Stepwise mutation of a nanobody against an Ereboglobus carrier domain

The site posed a problem of mixed chemistry: a largely helical surface where nonpolar side chains lay beside serines and charged groups, so that a binder covering the former also had to accommodate the latter. The target was a carrier domain-containing protein from Ereboglobus, possibly just one domain of it. All structures and binding effects described here were predicted by computation, not measured.

Target sequence: MSPQQPDTNPSEKLSRYEPEVREAYARYCETGDVDAVQIVIIAMVREHLPKPSDAPITDEQKLVEDLGYDSLAVAEVVFAIEDTFGLRIETSEIMQISTVGSLKEFIAKKLGPKNE

Starting nanobody sequence: QVQLQESGGGLVQAGGSLRLSCAASGSDFIILSMGWYRQAPGKEREQVAGIDLLGNTIYADSVKGRFTISRDNDTVYLQMNSLKPEDTAVYYCAAKATRRGYGGRSYTYWGQGTQVTVSS

Computed backbone of the complex, before any changes:
């Protein structure tokens, strides 16, 4: 099974992000470096904060209670992740994600080795 | 577009119970919240209960303690206990959904309604 590569130019999908984020995404696309995905996920969580902030985002923070996400913000960051990584995330999976760390872990598992 | 399919209505004696269900279907949407509204003849439609993606619930005062809303993925349920003749109405499922690429916009979709009749 091929890696989950989008149909469009990687730099176009992430054009609004800092170069470090775009470079991390390119590294994932080129080599399958799942650790680089973590950089992209953090950037997307920051981009979708209901109240913009430059404060550090840590794995222990809860999307709702600590970062102020509401249902719409959760849906929007999920859509961004799906589009960027070629994933589909079910409502039942979304409802189980509570922290930044659990989101990162969930996405890494979705992008991991195929079941064969 | 989101389609809603309700079931579980019917005729029941006062003091009895019914369970309504509503399944939402559609592609390219995330269902932000689901709920139930009801309308009795000659009355305004009123919200009975709602539940969002995050598990927060609301209830009309008239049903608190008797009705319980729950959600499993894109299916919502309304357990109605201790039913009264005043609960007789058409019950409508509603879903608020956001579509990919619509910049934070959301839309409300409605089911066809299911009749609940509580006889004394």
């Amino acid at each position: 099974m091929s890696p989950q590569q989008p149909d469009t130019n990687p730099s176009e999908k992430l054009s609004r992000y800092e170069p470090e984020v775009r470079e991390a995404y390119a590294r994932y696309c080129e080599t399958g470096d799942v650790d680089a995905v973590q950089i992209v996920i953090i950037a997307m969580v920051r981009e979708h904060l209901p109240k913009p902030s430059d404060a550090p985002i840590t794995d222990e923070q809860k999307l709702v209670e600590d970062l102020g996400y509401d249902s719409l913000a959760v849906a929007e960051v999920v859509f961004a992740i799906e589009d960027t990584f070629g994933l589909r995330i079910e409502t039942s999976e979304i409802m189980q994600i509570s922290t930044v760390g659990s989101l990162k872990e969930f996405i890494a598992k979705k992008l991991g080795p195929k079941n064969e | 577009q989101v389609q809603l399919q309700e079931s579980g209505g019917g005729l029941v004696q006062a003091g009895g119970s019914l369970r309504l269900s509503c399944a939402a279907s559609g592609s390219d949407f995330i269902i932000l919240s689901m709920g139930w509204y009801r309308q009795a003849p000659g009355k305004e439609r009123e919200q009975v209960a709602g539940i969002d993606l995050l598990g927060n619930t609301i209830y009309a005062d008239s049903v608190k303690g008797r009705f319980t809303i729950s959600r499993d993925n894109d299916t919502v349920y309304l357990q109605m206990n201790s039913l009264k003749p005043e609960d007789t109405a058409v019950y409508y499922c509603a879903a608020k959904a956001t579509r990919r690429g619509y910049g934070g916009r959301s839309y409300t979709y409605w089911g066809q309604g299911t009749q609940v009749t509580v006889s004394s």

Residues were numbered sequentially along each chain, not by an antibody scheme. Initially, the nanobody's CDR1 loop covered target residues including Leu72, Val78 and Phe79, CDR2 met Val64, Val74 and Ile94, and CDR3 reached Phe79, Glu82 and Arg88. Each step mutated the running best, at first the starting design, and was compared with it.

Step 1 put proline in place of Tyr102 in CDR3, and computed binding stayed about level. The tyrosine had no stable target contact, and proline only grazed the target's Asp83. Elsewhere, the nanobody's Leu53 gained packing on the target's Met95, while hydrogen bonds to the target's Ser92 and Glu76 and packing on its Ala75 were lost. The mutation was not kept.

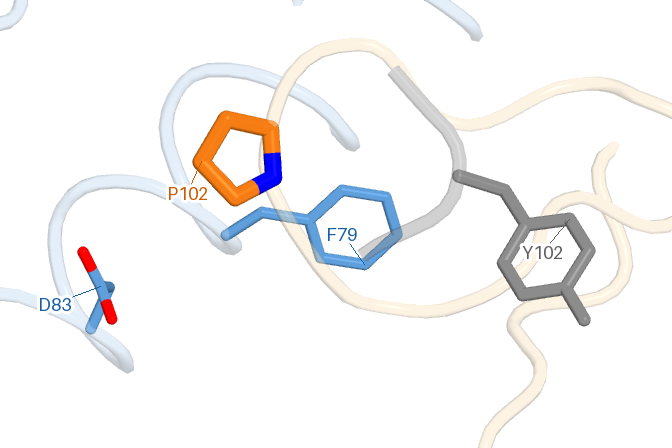
Proline in place of Tyr102 near target Phe79 and Asp83, with the old binder laid onto the new pose (old side chain gray, new orange, target residues blue). The close-ups each come from a single predicted structure, whose polar contacts are dashed; only those that persist from model to model count as bonds in the text.

With asparagine in place of Leu54 in CDR2, computed binding went down in step 2. Leucine had packed against the target's Val64, Asp70 and Val74. Asparagine retained only Val64 of these and added a hydrogen bond to the target's Ser71, while the bond to its Ser92 backbone disappeared. The new bond apparently did not repay placing a polar amide against a nonpolar patch, and leucine stayed.

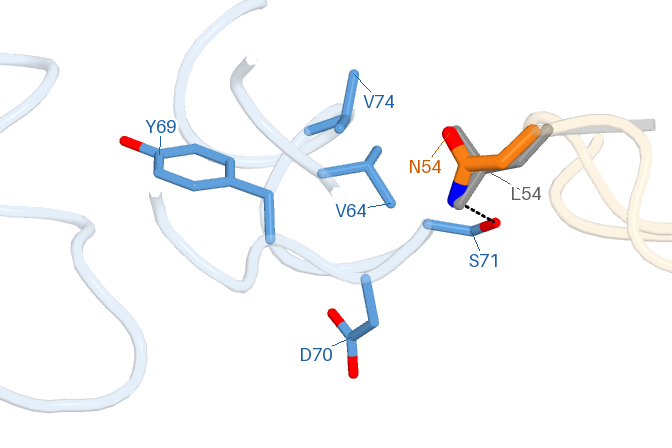
Asparagine in place of Leu54, with target Val64, Asp70, Ser71 and Val74.

Step 3 tried threonine in place of Leu53, also in CDR2, and computed binding went down sharply. Leucine had rested on the target's Ile94, whereas the variant could not be placed reliably on the target. A shorter, partly polar side chain may have filled this hydrophobic spot poorly.

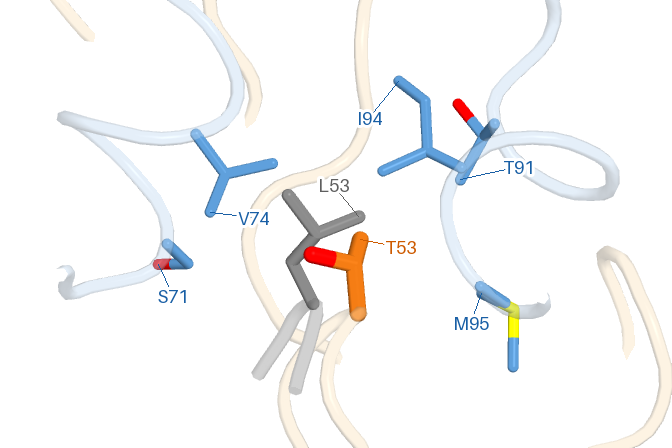
Threonine in place of Leu53, with target Val74, Ile94 and Met95.

Alanine in place of Leu53, in step 4, also sent computed binding far down. Again no dependable bound arrangement emerged. Because alanine adds no polar group, the result suggested that losing leucine's bulk beside the target's Ile94 was damaging in itself.

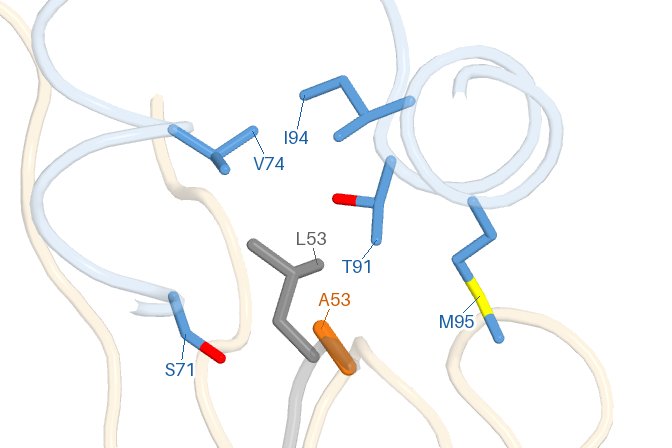
Alanine in place of Leu53, with target Val74, Ile94 and Met95.

In step 5, glutamate in place of Leu53 took computed binding steeply down. The pose was too uncertain for new contacts to be read. Glutamate has length, but its carboxylate is costly to strip of water and was probably a poor partner for the target's Ile94.

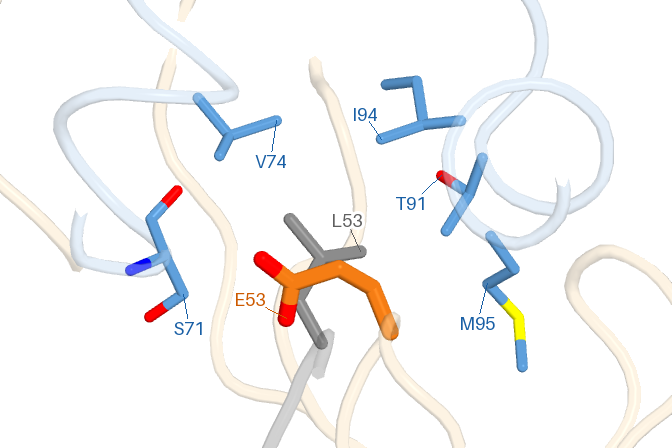
Glutamate in place of Leu53, with target Val74, Ile94 and Met95.

Step 6 placed aspartate in place of Leu53, and computed binding went down by a wide margin. This variant also lacked a trustworthy pose. Being short and charged, aspartate plausibly combined both drawbacks, and the starting design remained the running best.

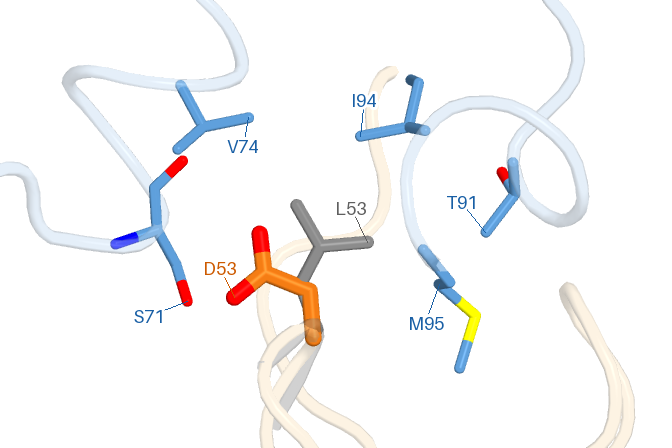
Aspartate in place of Leu53, laid onto the earlier design's pose, with target Val74, Ile94 and Met95.

With valine in place of Leu54, computed binding went up in step 7. Valine kept leucine's packing on the target's Val64 but gave up Asp70 and Val74, so extra contact did not explain the gain. Asparagine had shed the same partners and fared worse, suggesting that a compact, nonpolar side chain suited this position. The variant became the running best.

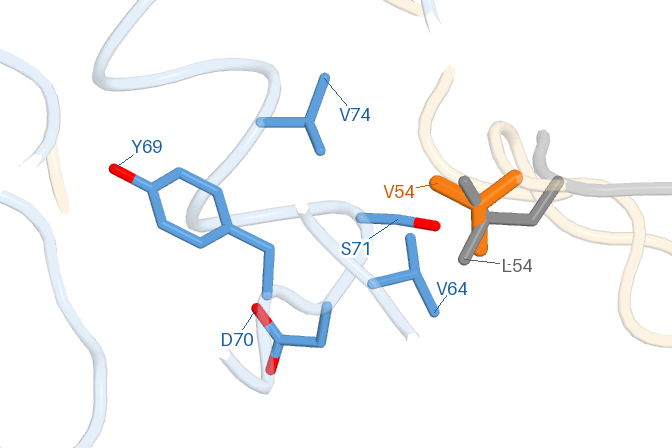
Valine in place of Leu54, with target Val64, Asp70 and Val74.

Step 8 introduced valine in place of Ile30 in CDR1, and computed binding went down. Isoleucine had spanned the target's Ala75, Val78, Phe79 and Ile94, but valine, one carbon smaller, reached only Phe79. Other contacts shifted, including a new hydrogen bond from the nanobody's Asp52 to the target's Ser71, but these evidently did not offset the thinner hydrophobic cover. Isoleucine was retained.

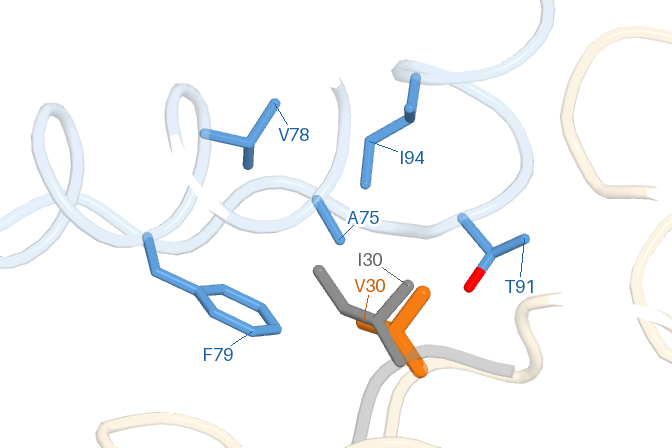
Valine in place of Ile30, with target Ala75, Val78, Phe79 and Ile94.

Methionine in place of Gly101 in CDR3 left computed binding essentially unchanged in step 9. Like glycine, methionine merely brushed the target's Phe79. The nanobody's Ile30 and Thr98 lost their packing on that ring, and its Arg100 stopped packing on the target's Glu82, without evident cost. The mutation was set aside.

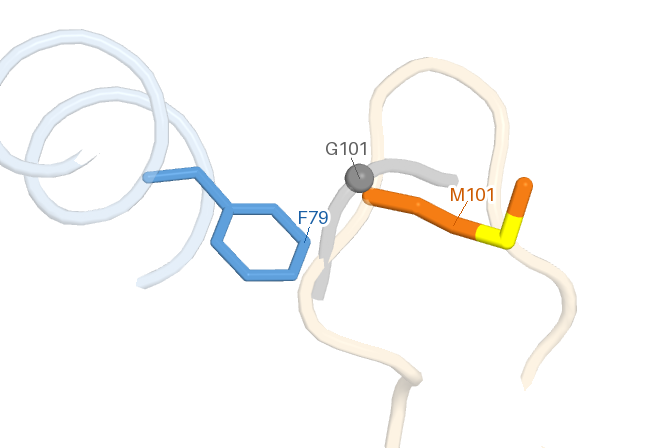
Methionine in place of Gly101, with target Phe79.

In step 10, serine in place of Arg100 in CDR3 made little difference to computed binding. Arginine had packed on the target's Phe79, Glu82 and Arg88, formed a salt bridge with Glu82 and hydrogen-bonded to the Ile89 backbone. Serine kept only the Phe79 contact. Relief of the repulsion between Arg100 and the target's Arg88 may have balanced those losses. Arginine stayed.

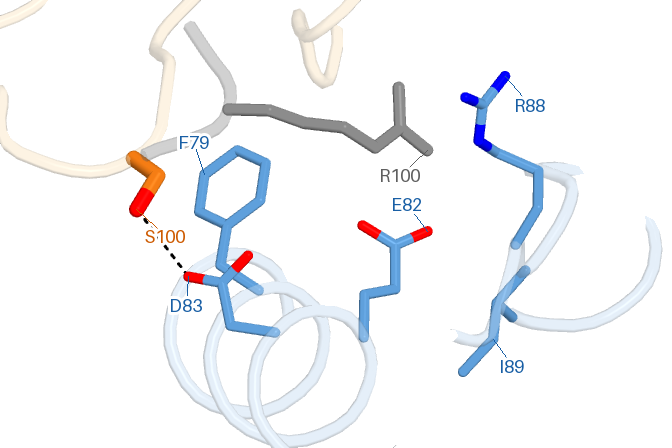
Serine in place of Arg100, with target Phe79, Glu82, Arg88 and Ile89.

Step 11 tested lysine in place of Gly103 in CDR3, and computed binding held roughly steady. Glycine had lain in marginal contact with the target's Glu76. Lysine formed no salt bridge with that acid and instead came near the target's similarly charged Arg16. It was not carried forward.

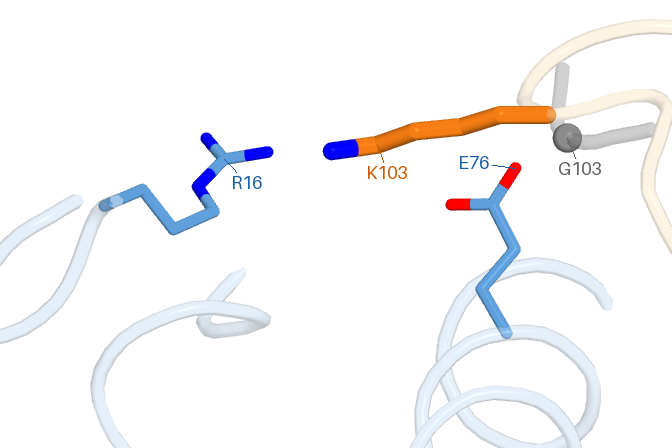
Lysine in place of Gly103, with target Arg16 and Glu76.

With asparagine in place of Leu32 in CDR1, computed binding went down in step 12. Packing on the target's Ser71 and Leu72 gave way to a hydrogen bond with the Ser71 backbone. The nanobody's Asp52 gained packing on Ser71, but its Leu53 lost a backbone hydrogen bond there, and contacts with the target's Ala75 and Ser92 weakened. Nonpolar cover seemed worth more than the new bond, and leucine remained.

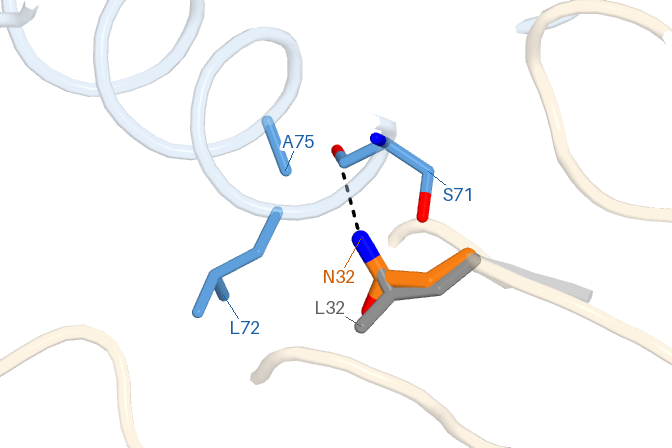
Asparagine in place of Leu32, with target Ser71, Leu72 and Ala75.

Step 13 put isoleucine in place of Thr98 in CDR3, and computed binding went up. Threonine had touched the target's Leu72 and Phe79, whereas isoleucine packed on Phe79 alone, and the nanobody's Arg100 lost its packing on the target's Glu82. These contacts did not account for the gain, though exchanging a hydroxyl for hydrocarbon beside an aromatic ring may have helped. Ile98 joined Val54 in the running best.

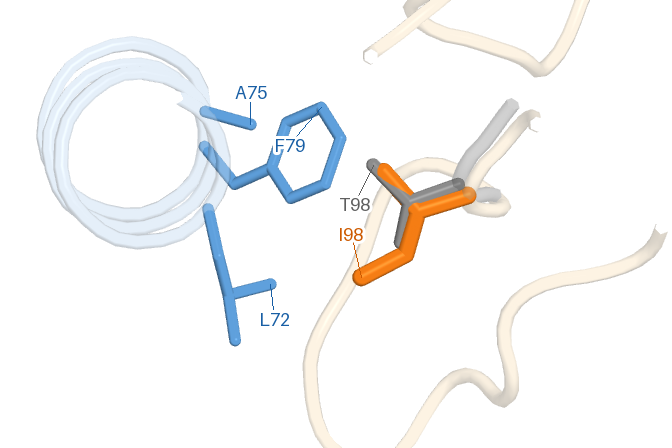
Isoleucine in place of Thr98, with target Leu72, Ala75 and Phe79.

Lysine in place of Arg100 drove computed binding far down in step 14. Lysine preserved the packing on the target's Phe79 and the salt bridge with Glu82, but no longer lay against Arg88. The framework's Asp74 also lost packing on the target's Thr91. Since serine had been tolerated with fewer contacts, albeit before Ile98 was introduced, these changes did not explain so large a drop. Arginine was kept.

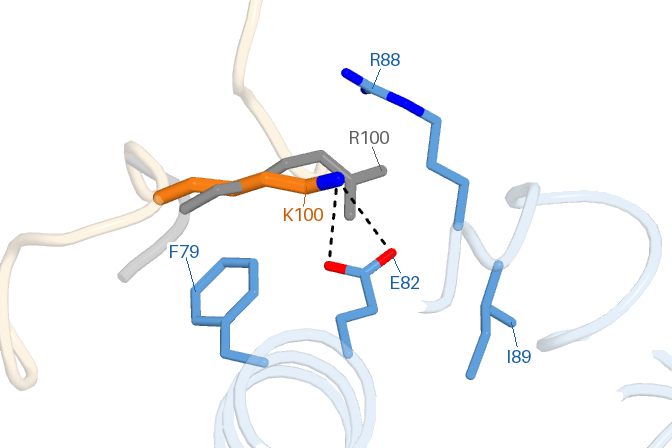
Lysine in place of Arg100, with target Phe79, Glu82 and Arg88.

Step 15 returned to aspartate in place of Leu53, now alongside Val54 and Ile98, and computed binding went down heavily. In the running best, leucine packed on the target's Ser71, Val74 and Ile94, and its backbone hydrogen-bonded to Ser71. The variant gave no reliable pose, consistent with a continued need for nonpolar bulk, and was discarded.

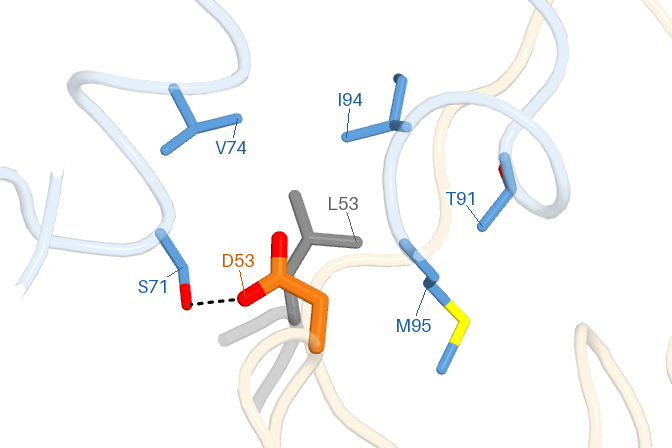
Aspartate in place of Leu53, with target Ser71, Val74 and Ile94.

In step 16, tryptophan in place of Gly101 moved computed binding very little. Glycine had only skimmed the target's Phe79, while tryptophan reached Pro6 near the target's amino terminus, and the nanobody's Arg100 regained packing on the target's Glu82. As with methionine, added bulk brought no evident benefit at this apparently peripheral position, and glycine stayed.

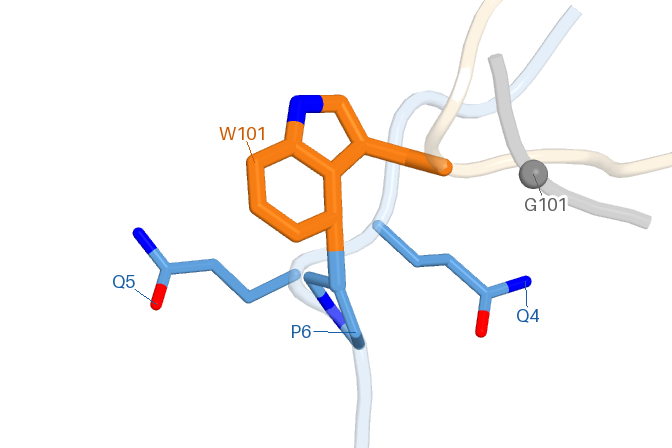
Tryptophan in place of Gly101, with target Gln4, Gln5 and Pro6.

With leucine in place of Gly55 in CDR2, computed binding went up in step 17. Glycine had made no lasting target contact, whereas leucine packed on the target's Met95, probably extending the hydrophobic interface over that flexible side chain. The mutation was carried forward.

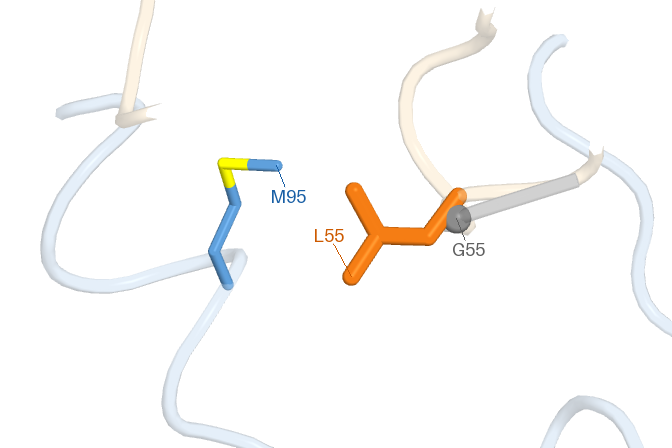
Leucine in place of Gly55, with target Met95.

The best design overall therefore carried Val54, Leu55 and Ile98. Its computed binding was far above that of the starting design, and its interface was predicted with confidence.

Final nanobody sequence: QVQLQESGGGLVQAGGSLRLSCAASGSDFIILSMGWYRQAPGKEREQVAGIDLVLNTIYADSVKGRFTISRDNDTVYLQMNSLKPEDTAVYYCAAKAIRRGYGGRSYTYWGQGTQVTVSS

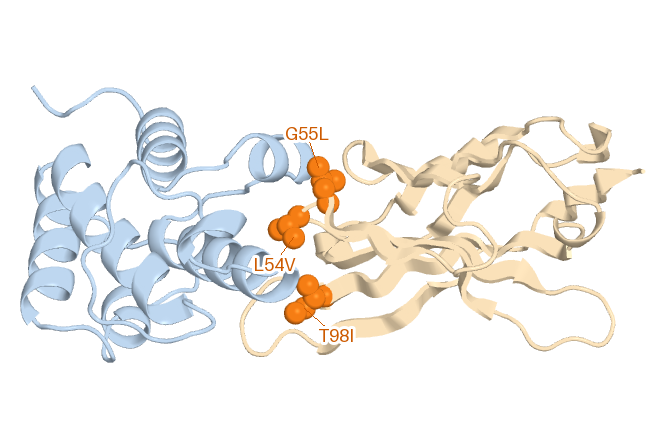
The final complex, with the target pale blue, the nanobody pale orange and the side chains that differ from the start as orange spheres.

The predictions favored aliphatic side chains matched in size to the target's helical surface. Nanobody position 53 was especially sensitive, and only leucine, which finally lay against the target's Ser71, Val74 and Met95, succeeded among the residues tried. Isoleucine was preferred at position 30, over the target's Ala75, Val78 and Phe79, and leucine at position 32, against its Ser71 and Leu72. The gains came from valine at 54 beside the target's Val64, leucine at 55 on its Met95 and isoleucine at 98 on its Phe79. Arginine at 100 bridged to the target's Glu82, though serine was comparable when tested, and the mutations at 101 to 103 offered nothing. The predictions argued against small or acidic residues at 53, shortening Ile30, lysine at 100, and trading nonpolar packing at 32 or 54 for an asparagine hydrogen bond.